Mutating a helical minibinder against an Acidobacteriota nuclease

Target nuclease, possibly a single domain of the protein: MLKEKKKKRGNRKNSGTTKEPSERAAAGLQKNSLAKQIEEITADLYYISETDALISPFVGHQAQTVSRETILEQTESAFDSPVEERNFTEFFARLIEIQDWFGDEERKTAEKYLLLKKLLEKNLRDLKVYKIGKVQIDIYIVGLDAENRLMGIKTKAVET

Starting binder, 75 residues: EELSDEEEEELMRLLAYMMENPASARIVFRAKRFFVQIYKKNPGNELLKEYYPILAELFREYMRRRRARRAARAQ

Co-folded model of the target and the binder:
Amino acid sequence: MLKEKKKKRGNRKNSGTTKEPSERAAAGLQKNSLAKQIEEITADLYYISETDALISPFVGHQAQTVSRETILEQTESAFDSPVEERNFTEFFARLIEIQDWFGDEERKTAEKYLLLKKLLEKNLRDLKVYKIGKVQIDIYIVGLDAENRLMGIKTKAVET
Amino acid sequence: EELSDEEEEELMRLLAYMMENPASARIVFRAKRFFVQIYKKNPGNELLKEYYPILAELFREYMRRRRARRAARAQ
């Protein structure tokens, strides 16, 4: 028996022996789309500090929790690296809040950050921000997806 | 409510540095961080309200120039 649609997808015909592998492959492709959606929102988005830094997807590995130990392990950072954890909502609030001095570019940037925040919230749980290092800072904004994989975004800052 | 003498002196010093060094990311961001810190501590302070537009204009112009340099490099 062949089913043309499963889980809101278009048509498919697969090998006649099993239908479940194609459904699992499609589900896997759907979860990988978060990284693609991040890339689309962040293509011309810069994280502003003393430098301009690009923002890219972070695709990590299985984790039971979002913690200092998990991020240091999955980024291959030294165990004794300085790490600061920041609240996700508070971190994004600073990026999204319209300030009186904002021109058109700043407003467009804030809108992209709002879209990025909503995308992360829709797809990830236990979202946290980790700033690793001093002066030269790696910033990871990460949570766990439905399969407990650490996912999110990476960027950089310089703060002297 | 009121800034300490040390805080007010540091604010004046950092603003002067920004005016003298309008292209320095280090000076501009240090001044901005300090201002945000003391404004958060003293949100109703009238002196800070008076200096906010000055800092905002200096920062806006700095960011405008920085974006222009980035765009020129991309070409």

The target site was mostly loop. One stretch ran from Tyr46 to Asp52 and included Glu50. A second, from Gln99 to Gly103, carried Trp101 and led into a helix bearing Glu105 and Glu106, with Arg94 and Thr160 also at the site. The binder faced this largely acidic surface with helices 2 and 3. All structures and binding outcomes described here were computed, and none was measured. Each variant was compared with the baseline, the best design up to that point.

1. Phe29→Lys + Arg70→Gln. In binder helix 2, Phe29 had rested against target Ser49 and Glu50. In helix 3, Arg70 had lain against target Tyr46 and formed a salt bridge with Asp52. The calculation strongly disfavored the variant, and no reliable bound structure emerged. Glutamine cannot form that salt bridge and lysine lacks the ring, so either loss could have been responsible.

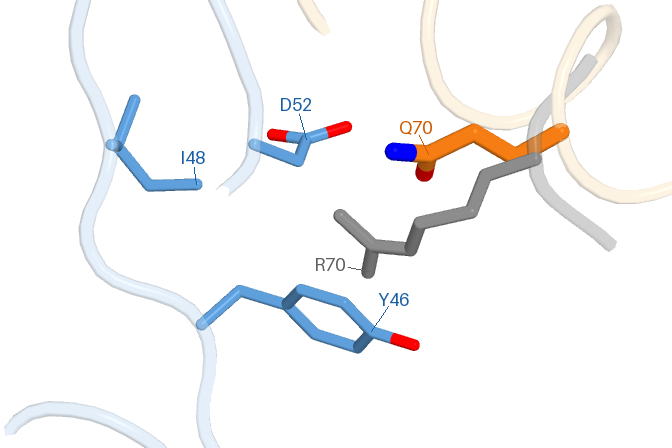
Arg70→Gln, overlaid on the baseline pose near target Tyr46, Ile48 and Asp52, with the old side chain gray, the new one orange and target residues blue. In every panel, a dashed line is a polar contact in that particular model; a bond that most other predictions lack is treated as absent in the text.

2. Arg66→Tyr + Arg67→Glu. In helix 3, Arg66 had hydrogen-bonded to the target backbone from Ser49 to Thr51 and paired with Asp52, while Arg67 had touched target Glu105 and paired with Glu106. By the model, this variant was far less likely to bind. Its placement was uncertain, plausibly because two positive charges were gone and a new carboxylate faced an acidic patch.

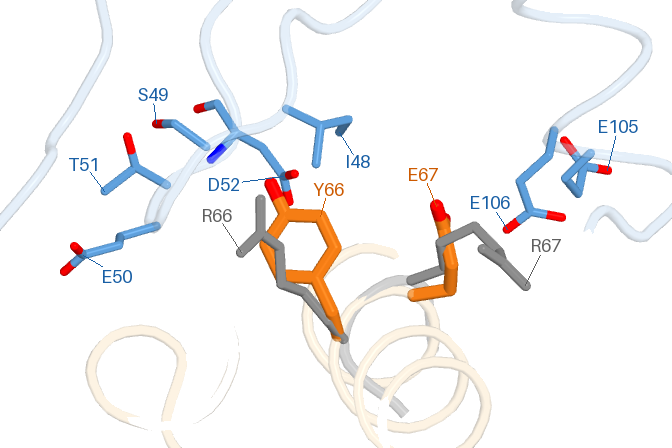
Arg66→Tyr + Arg67→Glu, overlaid on the baseline pose beside target Ile48 to Asp52, Glu105 and Glu106.

3. Ala25→Leu + Arg70→His. Ala25, in helix 2, had sat against target Glu50, and Arg70 against target Tyr46 and Asp52. The pair was predicted to be very harmful, and the model settled on no clear pose. Histidine is shorter than arginine and mostly neutral, so it probably served Asp52 poorly, though leucine may also have crowded Glu50.

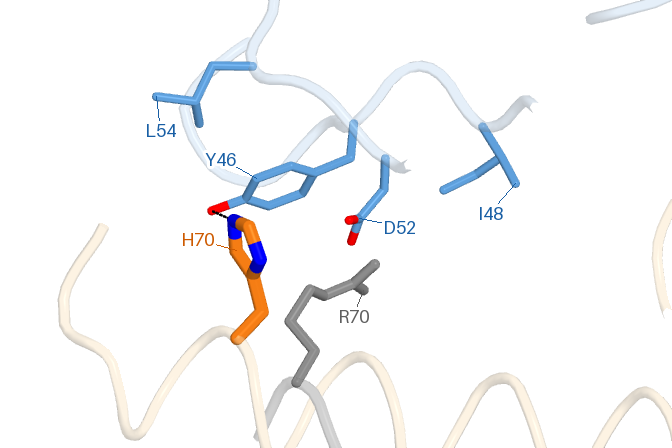
Arg70→His with target Tyr46, Ile48, Asp52 and Leu54.

4. Phe59→Val + Arg60→Met. Both helix 3 residues had packed against target Trp101, and Arg60 had also hydrogen-bonded to its backbone. The modelled interaction was essentially unchanged, and the baseline was kept. Val59 made no consistent contact, while Met60 lay against target Trp101 and Glu106. Neither the ring nor the hydrogen bond seemed essential here, perhaps because methionine's long, flexible chain made up some of the packing.

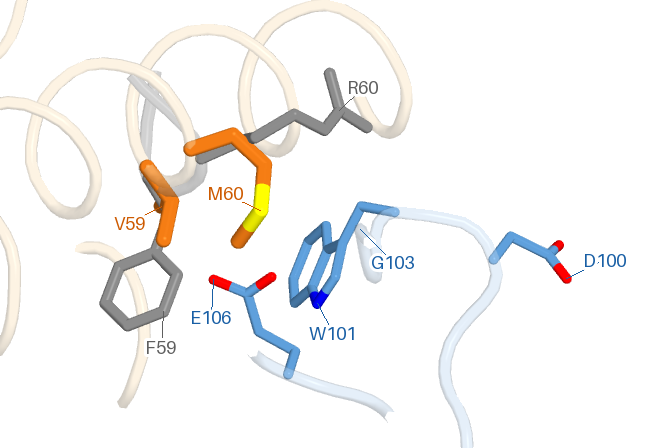
Phe59→Val + Arg60→Met with target Asp100, Trp101, Gly103 and Glu106.

5. Lys32→Met + Arg33→Phe. In helix 2, Lys32 had made no regular contact, while Arg33 had formed a salt bridge with target Glu50 and a hydrogen bond to the Thr160 backbone. The calculation favored the variant, which became the baseline. Both new side chains packed against target Trp101. Binder Phe29 left target Ser49 and Glu50, and Met63 left target Ile48. Glu50 now took hydrogen bonds from binder Ser24 and the backbone of Ala25 and Arg26. Covering the large indole with nonpolar groups while giving Glu50 new partners probably outweighed the lost salt bridge, although the two mutations' shares could not be separated.

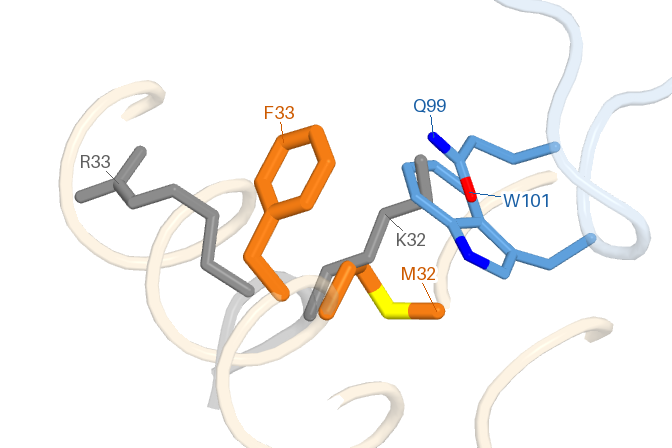
Lys32→Met + Arg33→Phe with target Gln99 and Trp101, the earlier binder overlaid on the variant's pose.

6. Pro22→Met + Phe59→Tyr. Pro22, in the loop before helix 2, had no lasting contact, and Phe59 had touched target Trp101, Phe102 and Glu106. The modelled interaction became much weaker. Met22 found no partner, and Tyr59 kept Trp101 and Phe102 but lost Glu106. Binder Ser24, Phe33 and Arg60 lost contacts with target Glu50, Trp101 and Gly103, respectively. The added hydroxyl may have fitted poorly, or removing proline may have loosened the loop.

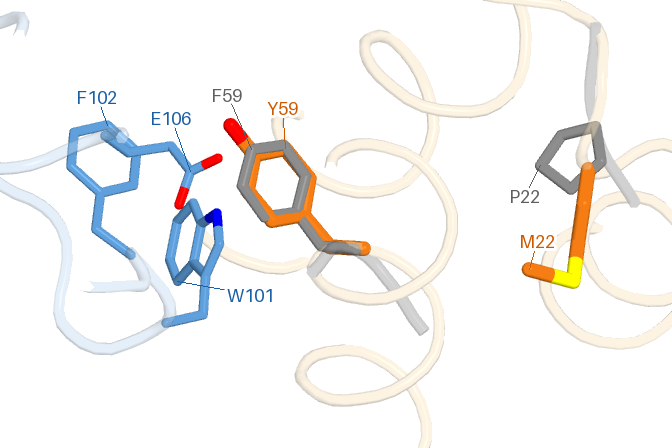
Pro22→Met + Phe59→Tyr with target Trp101, Phe102 and Glu106.

7. Ser24→Leu + Phe29→Leu. Ser24, in the same loop, had hydrogen-bonded to target Glu50, and Phe29 now lay against target Trp101. This variant was less likely to bind, by the model. Neither leucine held a contact. Glu50 also lost its bonds to the binder backbone, though binder Pro22 and Arg26 packed against it. Leucine has neither a hydroxyl nor a flat ring, so both patches probably suffered.

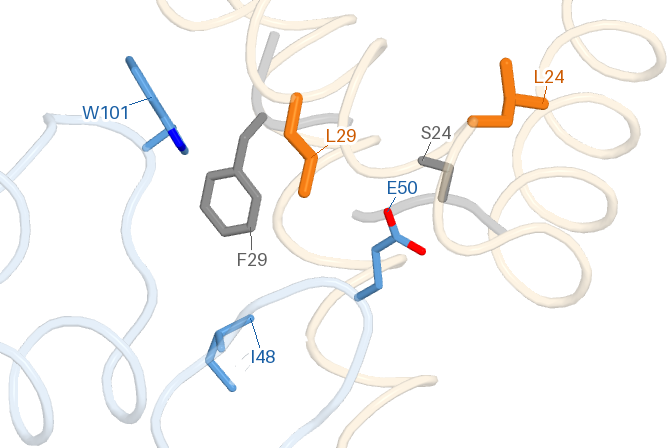
Ser24→Leu + Phe29→Leu with target Ile48, Glu50 and Trp101.

8. Phe33→Leu + Arg67→Ile. Phe33 had covered target Trp101, and Arg67 had touched target Glu105 and formed a salt bridge with Glu106. The calculation disfavored the variant by a wide margin. Leu33 only grazed target Arg94, Ile67 kept the Glu105 contact without the salt bridge, and the three hydrogen bonds to Glu50 disappeared. Losing a ring and a charge together may have let the binder shift.

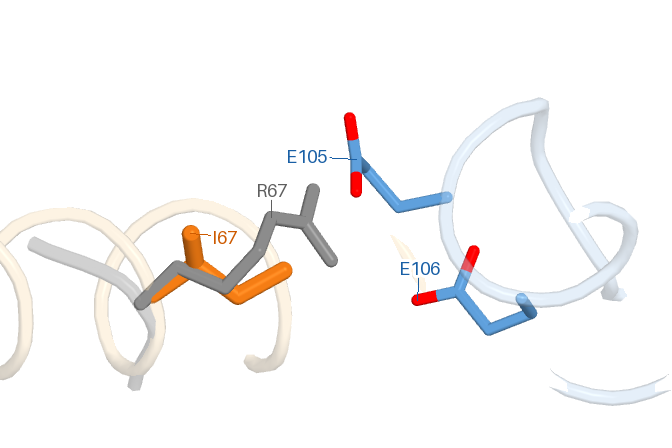
Arg67→Ile with target Glu105 and Glu106.

9. Arg26→Lys + Arg60→Gly. Arg26, in helix 2, had bonded to target Glu50 through its backbone. Arg60 had bonded to the target's Trp101 backbone and packed against Gly103. The predicted harm was large. Lys26 touched target Thr160, Gly60 touched nothing consistently, and binder Phe33 left Trp101. A new salt bridge from binder Lys40 to target Glu97 did not compensate. Glycine was the likelier cause, since it removes the side chain and tends to destabilize helices.

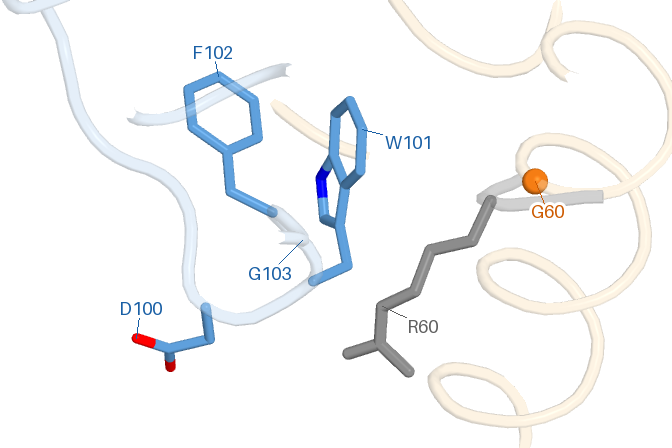
Arg60→Gly with target Asp100, Trp101, Phe102 and Gly103.

10. Tyr52→His + Arg70→Val. Binder Tyr52, in helix 3, had packed against target Asp100 and Trp101, and Arg70 against target Tyr46 and Asp52. Binding became much less likely in the model, which gave no dependable complex. Valine lacks the reach and charge to pair with Asp52. As in variants 1 and 3, losing Arg70 was a plausible cause, but a second mutation clouded the reading.

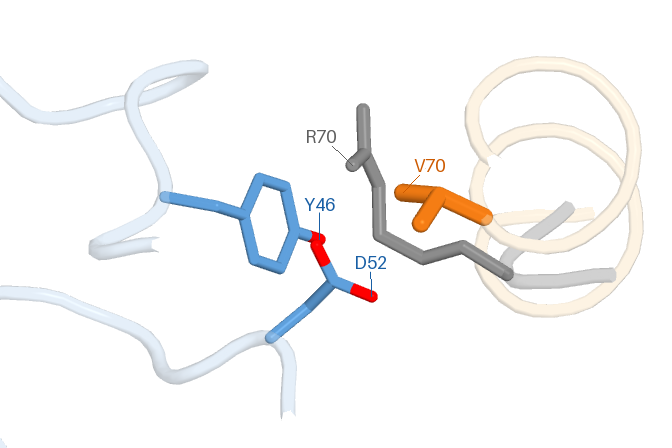
Arg70→Val with target Tyr46 and Asp52.

11. Arg26→Met + Met63→Gln. Arg26 had offered its backbone to target Glu50, and Met63, in helix 3, had rested on target Glu106. The variant was heavily disfavored by the calculation and could not be placed with confidence. The old contacts did not readily explain this, although a positive charge was lost near an acidic loop and position 63 became more polar.

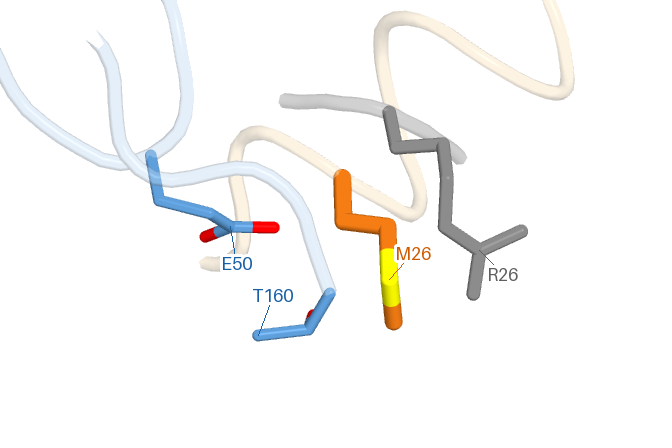
Arg26→Met with target Glu50 and Thr160.

12. Arg66→Leu + Arg67→Lys. Arg66 had engaged target Asp52 and the backbone of Ser49 and Thr51, while Arg67 had engaged target Glu105 and Glu106. These mutations were predicted to do severe harm, and no trustworthy pose remained. Lysine preserved the charge at 67, so suspicion fell mainly on Leu66, whose side chain can form neither hydrogen bonds nor salt bridges.

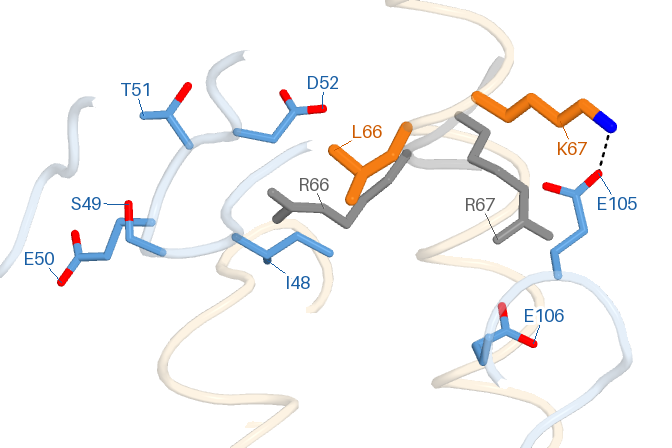
Arg66→Leu + Arg67→Lys, overlaid on the baseline pose beside target Ile48 to Asp52, Glu105 and Glu106.

13. Val36→Tyr + Arg60→Phe. Val36, in helix 2, had touched target Trp101, and Arg60 had met the Trp101 backbone and Gly103. The modelled interaction weakened sharply. Tyr36 lay against target Arg94, Phe60 against Trp101 and Glu106, and the hydrogen bonds to Glu50 were lost. Met60 had made the same contacts harmlessly in variant 4, on an earlier baseline, so the bulk of one or both rings was a likelier problem than the missing Arg60 bond.

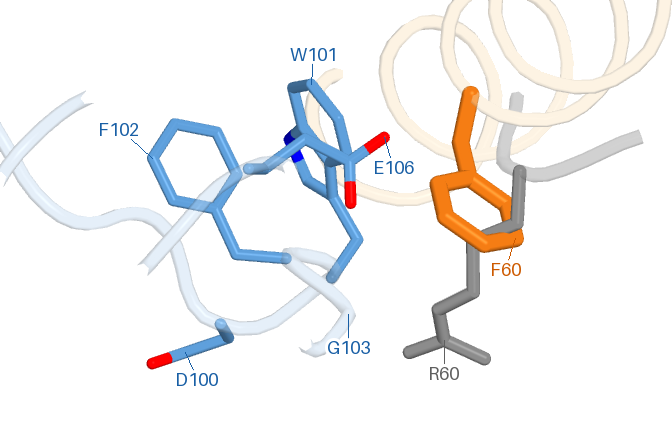
Arg60→Phe with target Asp100 to Gly103 and Glu106.

14. Ala23→Leu + Arg67→His. Ala23, in the loop before helix 2, had only brushed target Glu50, and Arg67 had paired with target Glu106 beside Glu105. The model rated this variant much less likely to bind. His67 hydrogen-bonded to both glutamates, but Leu23 made no stable contact and Glu50 lost its three hydrogen bonds. Neutral bonds may have been a poor substitute for the salt bridge, or leucine may have disturbed the loop.

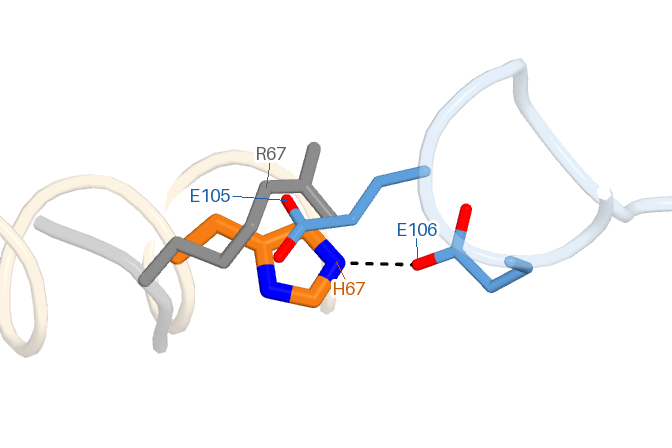
Arg67→His with target Glu105 and Glu106.

15. Met63→Arg + Arg66→Val. Met63 had packed against target Glu106, and Arg66 had held target Asp52 and the neighboring backbone. The calculation came out strongly against the variant, leaving its bound position unresolved. An arginine one helical turn away apparently could not stand in for Arg66, though Arg63 may have been disruptive in itself.

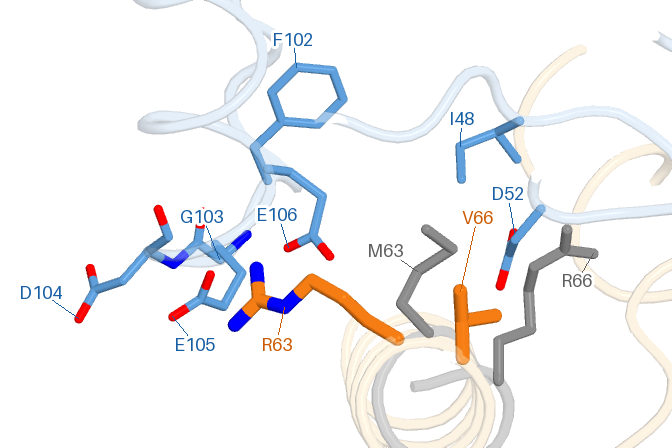
Met63→Arg + Arg66→Val, overlaid on the baseline pose beside target Ile48, Asp52 and Phe102 to Glu106.

16. Arg66→Glu + Arg67→Glu. The arginines had formed salt bridges with target Asp52 and Glu106, respectively. Reversing both charges was predicted to be highly harmful. No convincing complex formed in the model, most likely because two attractions had become repulsions.

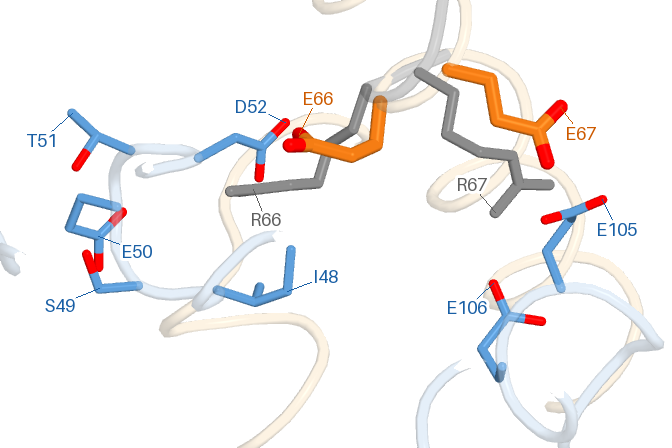
Arg66→Glu + Arg67→Glu, overlaid on the baseline pose beside target Ile48 to Asp52, Glu105 and Glu106.

17. Arg26→Lys + Val36→Ser. Arg26 had made a backbone hydrogen bond to target Glu50, and Val36 had packed against target Trp101. The modelled interaction got stronger, and this variant became the baseline. Lys26 kept the Glu50 bond and added one to the target's Thr160 backbone. Ser36 lightly touched target Gln99, Asp100 and Trp101, while binder Tyr52 traded its Trp101 contact for a hydrogen bond to Asp100. The new bonds and a smaller, polar residue beside this loop may each have helped. Lys26 had also appeared in variant 9, which pointed further to Gly60 as the trouble there.

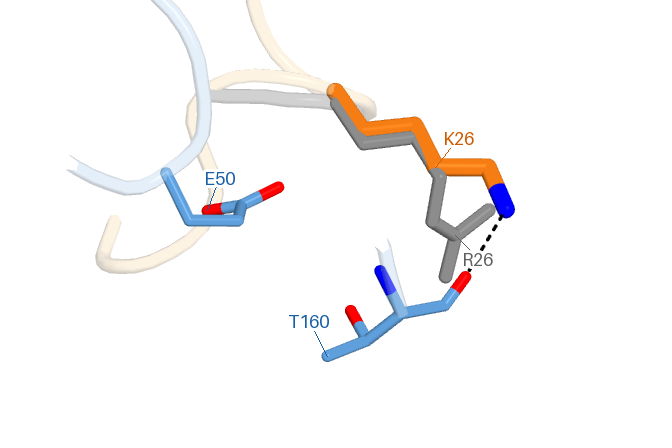
Arg26→Lys with target Glu50 and Thr160.

18. Phe59→Tyr + Arg66→Lys. Phe59 had packed against target Trp101 and Glu106, and Arg66 had bound target Asp52 and the backbone of Ser49 and Thr51. The variant was far less likely to bind, by the model. Lys66 kept the salt bridge but not the backbone bonds, which suggested that arginine's forked guanidinium group offered more than charge. Tyr59 lost Glu106, as in variant 6, and may have shared the blame. Binder Ser24 and Ala25 also came away from target Glu50.

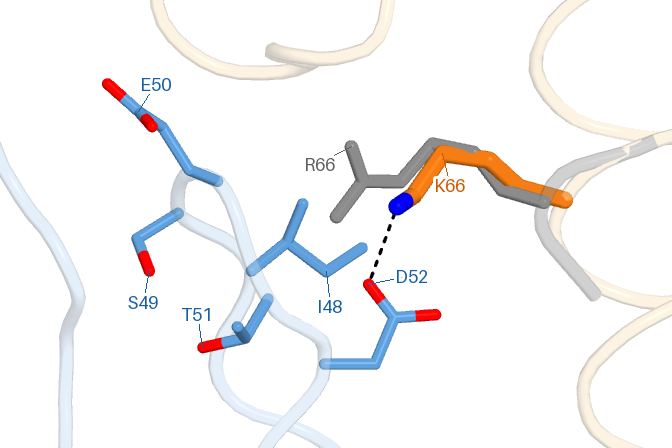
Arg66→Lys with target Ile48, Ser49, Glu50, Thr51 and Asp52.

Variant 17 was the best design overall, carrying Arg26→Lys + Lys32→Met + Arg33→Phe + Val36→Ser. Its interface was modelled with confidence, and it was predicted to bind far better than the starting design.

Final binder: EELSDEEEEELMRLLAYMMENPASAKIVFRAMFFFSQIYKKNPGNELLKEYYPILAELFREYMRRRRARRAARAQ

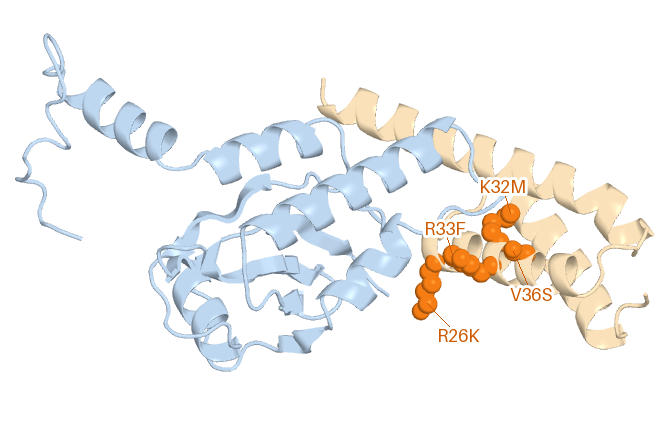
The final complex, with the target pale blue, the binder pale orange and side chains that differ from the start shown as orange spheres.

The predictions favored a binder that met three features of this target, though paired mutations left each residue's role an inference. The first was the acidic surface. Binder Arg66 and Arg70 converged on target Asp52, with Arg66 also bonding to the loop backbone and Arg70 resting on Tyr46, while binder Arg67 paired with target Glu106. Every variant that replaced one of these arginines was strongly disfavored, even when lysine kept the charge.

The second was target Trp101, which was best served by nonpolar cover from binder Phe29, Met32, Phe33, Ala56 and Phe59. At its edge, the favored design had a small Ser36, a Tyr52 bonded to target Asp100, and a long, flexible Arg60. Val59 with Met60 was tolerated on the starting design.

The third was target Glu50, held by the binder's Ser24 hydroxyl and the backbone of Ala25 and Lys26, whose side chain reached target Thr160. At least one of these Glu50 bonds was lost in every disfavored variant after variant 5 that kept a pose. The predictions argued against leucine at binder positions 23 to 25, 29 and 33, tyrosine at 36 or 59, glycine or phenylalanine at 60, polar replacements for Met63, and acidic residues at 66 and 67.